The target is a carboxypeptidase regulatory-like domain-containing protein from Oxalobacteraceae.

Target sequence: MQIPVAGAAPSEVTSGQATYISGGVGSDEAAEMKSMASRYALEVVSVVKTEPREEYTADFRILIRDKTGKTVVDAVSEGPFFLANLPDGSYQVEAIQNDLRKLQRVLIKKGTHQRLVFVWPR

Starting nanobody, numbered sequentially along the chain: QVQLQESGGGLVQAGGSLRLSCAASGNLSNVKESGWYRQAPGKERELVAGITSGGSTNYADSVKGRFTISRDNAKNTVYLQMNSLKPEDTAVYYCAVFIASPLNGYQVDVYWGQGTQVTVSS

All structures and effects on binding described here are computational predictions, not measurements.

## Design 1: D109W

In terms of predicted binding, D109W is a large step backward from the parent sequence, which for now is the starting nanobody. Asp109, in the binder's CDR3 loop, forms a salt bridge with target Lys102. Tryptophan replaces that small, charged side chain with a bulky neutral ring, and the complex can no longer be modelled with confidence. Either the lost charge or the added bulk could be responsible, and Asp109 stays.

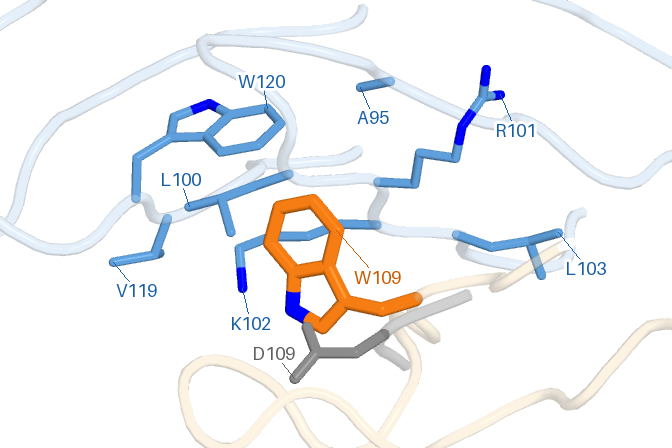
D109W overlaid on the parent's pose, with the old side chain in gray, the new one in orange and target residues, including Arg101, Lys102 and Leu103, in blue. In every panel, a dashed line is a polar contact in that particular model; the text follows the consensus of the predictions, so the two can differ.

## Design 2: Y106N+Q107G

The Y106N+Q107G variant is predicted to bind about as well as the parent sequence. In CDR3, Tyr106 only grazes target Leu103 and Gln104, and its replacement makes no lasting contact. Binder Gln107 rests against target Gln104 and hydrogen-bonds to the backbone of target Val119, and glycine gives up both interactions.

Elsewhere, binder Ser101 and Asn104 gain hydrogen bonds, while binder Leu103 and Val110 lose some packing. These changes may offset one another. Neither edit is kept from this design.

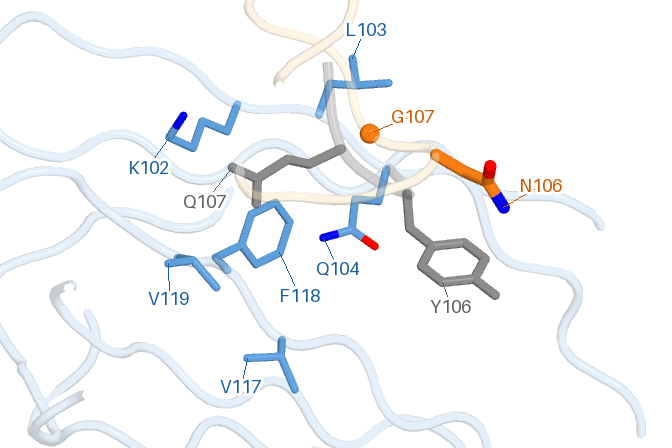
Y106N+Q107G beside target Leu103, Gln104 and Val119.

## Design 3: Y106N

According to the structural model, Y106N alone increases binding to the target. The contacts do not explain why: asparagine brushes target Leu103 and Gln104 as lightly as tyrosine does, and the salt bridge from binder Glu33 to target Arg105 disappears.

The comparison with Design 2 suggests that Q107G cancels this benefit, so the side chain at position 107 probably contributes. Y106N joins the parent sequence.

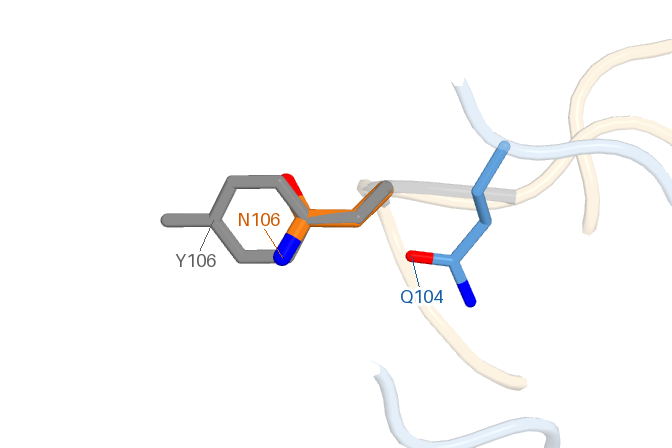
Y106N next to target Gln104.

## Design 4: K32R+V108Y

After K32R+V108Y, predicted binding remains comparable. Position 32, in CDR1, has no persistent contact with the target as either lysine or arginine. In CDR3, Tyr108 does what valine did, packing against target Leu103 and sharing a backbone hydrogen bond with it. The bridge from binder Glu33 to target Arg105 also returns.

A bond between backbones needs no particular side chain, which may be why position 108 accommodates a much larger residue. The parent is unchanged.

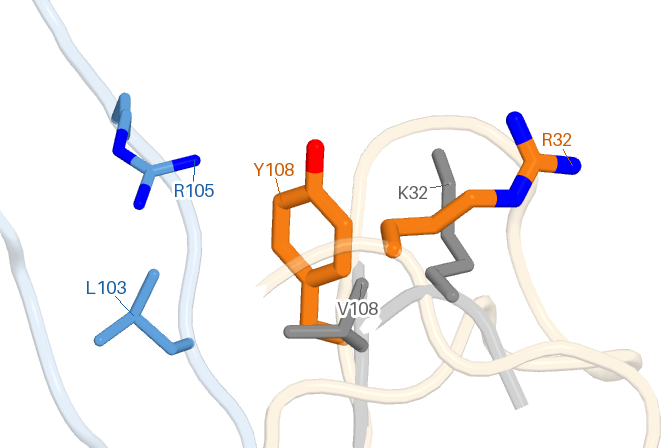
K32R+V108Y with target Leu103 and Arg105.

## Design 5: V110R

For predicted binding, V110R is a major setback relative to the parent sequence. Binder Val110, in CDR3, lies against target Arg101 and makes a backbone hydrogen bond with it. With arginine here, no reliable binding arrangement emerges. A long, positive side chain beside the target's own arginine plausibly brings repulsion, crowding or both. The edit is dropped.

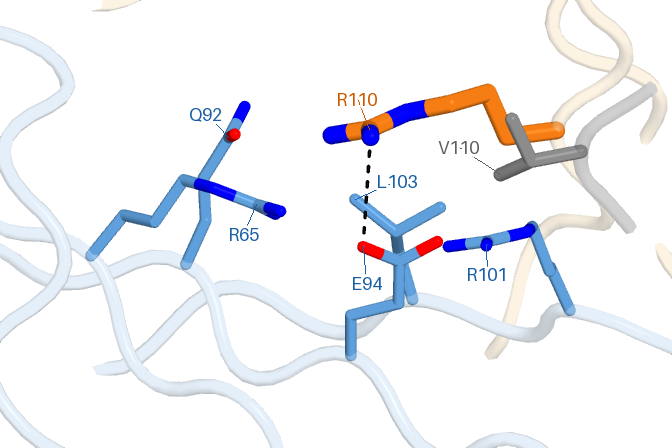
V110R among target Glu94, Arg101 and Leu103.

## Design 6: V108L+V110E

Built from the parent sequence, V108L+V110E is predicted to be the stronger binder. Leu108 preserves the packing and backbone bond with target Leu103. Glu110 preserves the backbone bond with target Arg101 and packs against target Glu94, Arg101 and Leu103, a broader patch than valine covers in the parent. Binder Glu33 regains its bridge to target Arg105.

Glutamate may suit the positive surroundings of Arg101, although no salt bridge is seen there and it sits near the like charge of Glu94. Neither edit is tested alone, so the gain belongs to the pair, and both are carried forward.

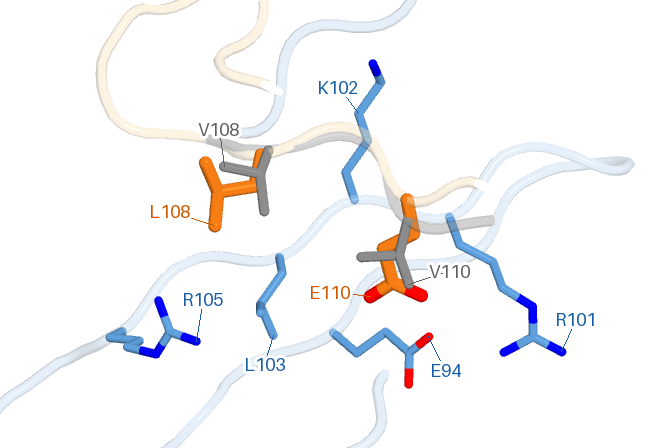
V108L+V110E alongside target Glu94, Arg101 and Leu103.

## Design 7: L103I

The model indicates that L103I sharply decreases binding. Binder Leu103, in CDR3, nestles against target Val119, Trp120 and Pro121, where a strand runs into a loop. Isoleucine keeps Val119 and picks up target Lys49, but loses Trp120 and Pro121.

The two side chains are equally large and similarly hydrophobic, so shape is the likely issue. Isoleucine branches closer to the backbone and seems unable to reach the same surface. Leucine stays.

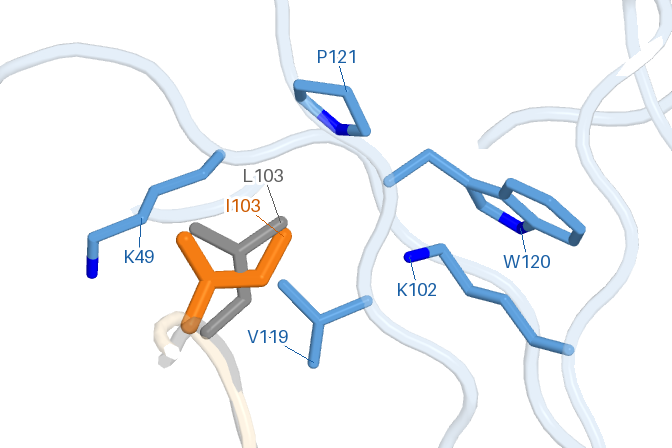
L103I with target Lys49, Val119, Trp120 and Pro121.

## Design 8: F98P+L103I

With F98P+L103I, computed binding deteriorates severely. In the parent, binder Phe98 in CDR3 packs against target Leu103, while binder Leu103 covers target Val119 through Pro121. The variant has no dependable docked structure.

Proline removes an aromatic contact and constrains the backbone, which could disturb CDR3. However, L103I is already very costly alone, so the share due to F98P is unclear. Both edits are discarded.

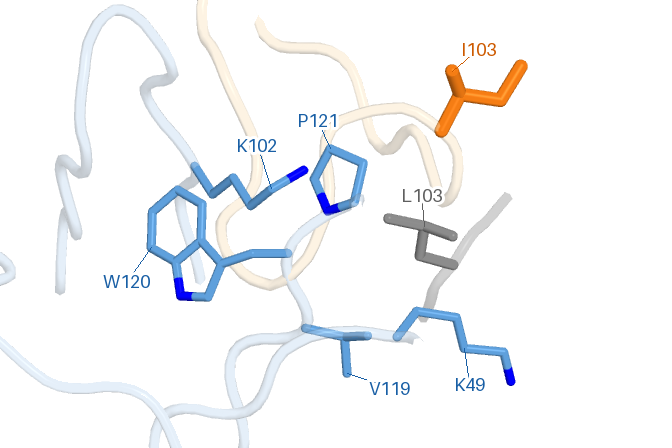
The L103I edit of this pair, overlaid on the parent's pose near target Val119, Trp120 and Pro121.

## Design 9: L103Y

In terms of predicted binding, L103Y is neither a gain nor a loss. Compared with leucine, the binder's tyrosine keeps target Val119 and Pro121, gives up Trp120 and adds Lys49. Nearby, binder Gln107 gains packing against target Phe118, and binder Asn104 loses its packing against Val119.

Tyrosine and isoleucine both lose Trp120, but only tyrosine still reaches Pro121, hinting that this reach is the important feature. With no advantage to the change, the parent keeps leucine.

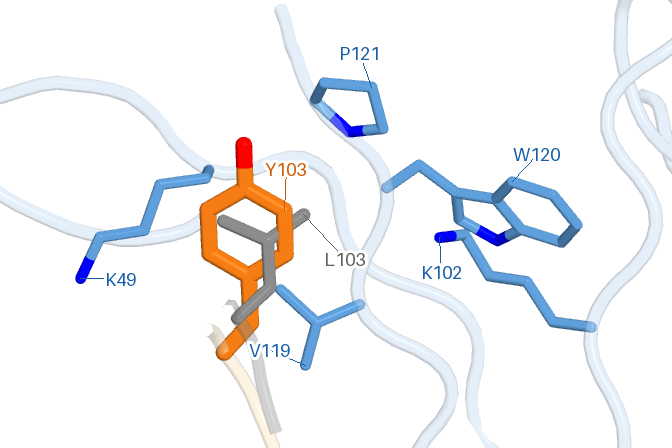
L103Y with target Lys49, Val119, Trp120 and Pro121.

## Design 10: S101E

The S101E variant is expected to bind much more weakly than the parent sequence. Binder Ser101, in CDR3, makes only glancing contact with target Lys102. Glutamate does no more, forming no salt bridge despite its complementary charge.

The losses appear further along the loop, where binder Leu103 leaves target Trp120 and Pro121, and binder Asn104 stops packing against target Val119. The small serine may therefore help CDR3 hold a shape that presents those residues. It is retained.

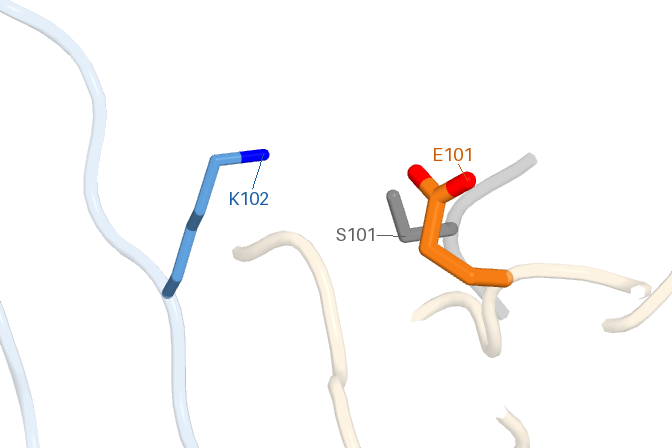
S101E near target Lys102.

## Design 11: E33S

According to the model, E33S greatly reduces binding. Binder Glu33, in CDR1, forms a salt bridge with target Arg105. Serine is short and uncharged, and with it the nanobody finds no convincing position on the target.

Losing the charge pair is a natural explanation, but Design 3 improves without that bridge while still carrying glutamate. Glu33 may thus also matter for broader charge complementarity or for supporting the loops. It stays in the parent.

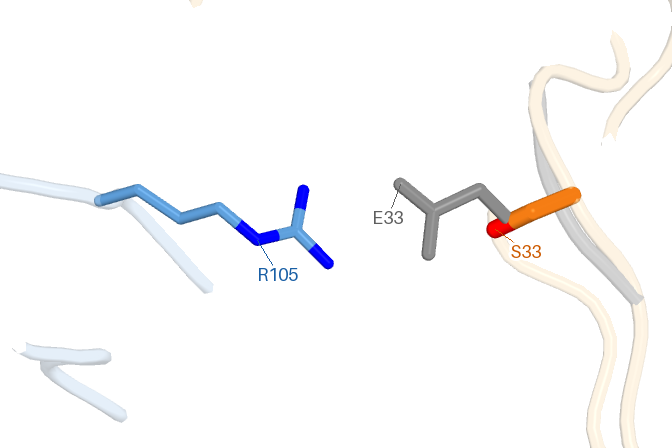
E33S overlaid on the parent's pose beside target Arg105.

## Design 12: L103A

Predicted binding falls steeply after L103A. Alanine's single methyl group is unlikely to span target Val119, Trp120 and Pro121 as the binder's leucine does, and the modelled complex becomes unreliable. Together with the isoleucine and tyrosine results, this suggests that position 103 needs a sizeable side chain that extends to Pro121. The edit is set aside.

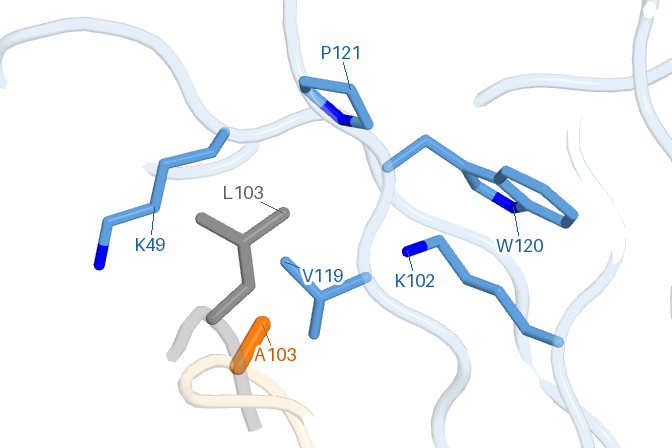
L103A overlaid on the parent's pose near target Val119, Trp120 and Pro121.

## Design 13: S101W+E110D

Relative to the parent sequence, S101W+E110D is a large step backward in predicted binding. Tryptophan adds bulk where binder Ser101 just meets target Lys102. Aspartate keeps the charge of binder Glu110 but has one carbon fewer to lay against target Glu94, Arg101 and Leu103.

No trustworthy complex results, and the two effects cannot be separated. Design 10 makes the tryptophan a reasonable suspect, but aspartate is never tested alone. Neither edit is adopted.

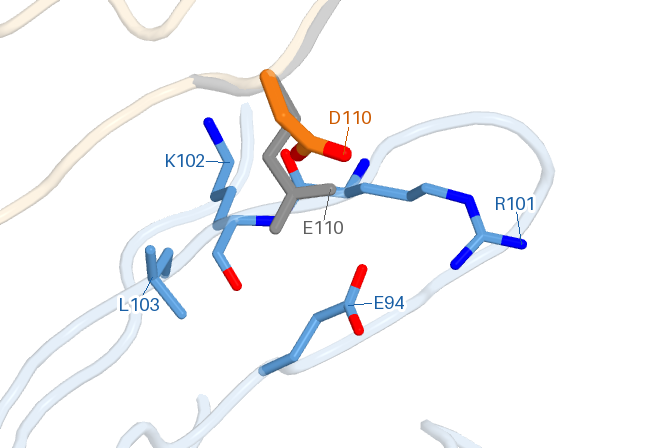
The E110D edit of this pair, overlaid on the parent's pose with target Glu94, Arg101 and Leu103.

## Design 14: E110Y

The E110Y variant is, by prediction, a far weaker binder than its parent. Tyrosine replaces the glutamate that fits against target Glu94, Arg101 and Leu103, and the binding mode becomes uncertain.

Loss of negative charge is probably not the whole reason, since neutral valine works here in earlier designs. Arginine and tyrosine are both large and both fare badly, which points to limited room. Glu110 remains.

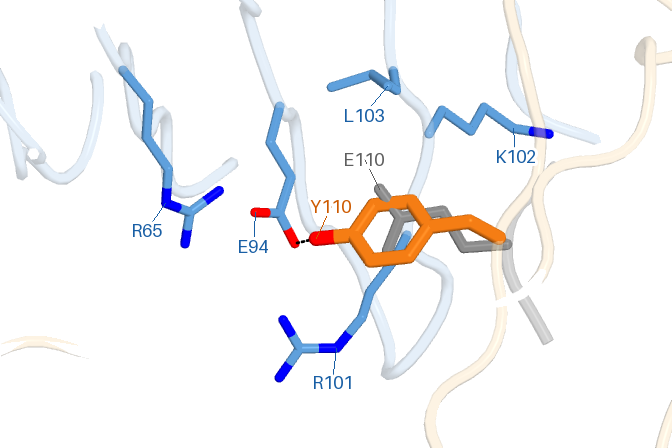
E110Y among target Glu94, Arg101 and Leu103.

## Design 15: Q107E

In the structural model, Q107E increases binding to the target. In the parent, binder Gln107 packs against target Lys102 and Gln104 and hydrogen-bonds to the backbone of target Val119. Glutamate keeps all of this, adding a salt bridge with Lys102 and packing against target Phe118.

Because the two side chains have nearly the same shape, the edit likely supplies a useful charge without disturbing the fit. Q107E is carried forward.

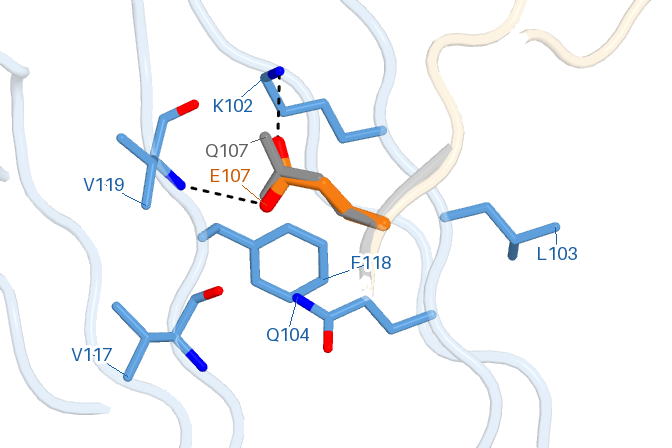
Q107E with target Lys102, Gln104, Phe118 and Val119.

## What the target wants from a binder

Design 15 is the best overall. It carries Y106N+Q107E+V108L+V110E and is predicted to bind far better than the starting nanobody, with a confidently modelled interface.

Final sequence: QVQLQESGGGLVQAGGSLRLSCAASGNLSNVKESGWYRQAPGKERELVAGITSGGSTNYADSVKGRFTISRDNAKNTVYLQMNSLKPEDTAVYYCAVFIASPLNGNELDEYWGQGTQVTVSS

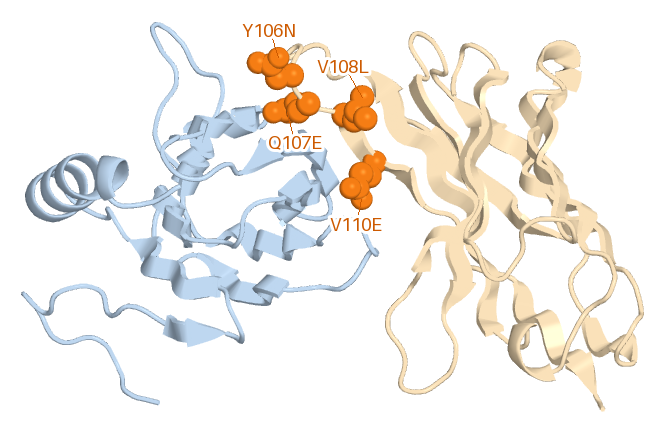
The whole final complex, with the target in pale blue, the binder in pale orange and side chains that differ from the start as orange spheres.

The predictions favor a CDR3 that lies along the target's Arg101–Arg105 strand, with backbone hydrogen bonds from binder positions 108 and 110. Binder Phe98 and Leu108 pack against target Leu103, and position 108 also appears to tolerate valine or tyrosine. On the target's Val117–Pro121 stretch, binder Asn104 and Glu107 bond to the backbone, while position 103 needs a side chain that reaches Pro121, such as leucine or tyrosine.

They also favor well-placed acidic residues on the binder: Glu107 and Asp109 for target Lys102, and Glu33 for target Arg105. Binder position 110 suits a modest-sized residue, with glutamate in the best design. Asparagine is preferred to tyrosine at 106, for reasons the contacts leave open. In the framework, Glu44 hydrogen-bonds to target Thr71, though no edit tests its importance.

The predictions argue against isoleucine or alanine at binder position 103, arginine or tyrosine at 110, tryptophan at 109 and serine at 33. Adding negative charge is not helpful everywhere, and position 101 is best left as a small serine, even with a target lysine close by.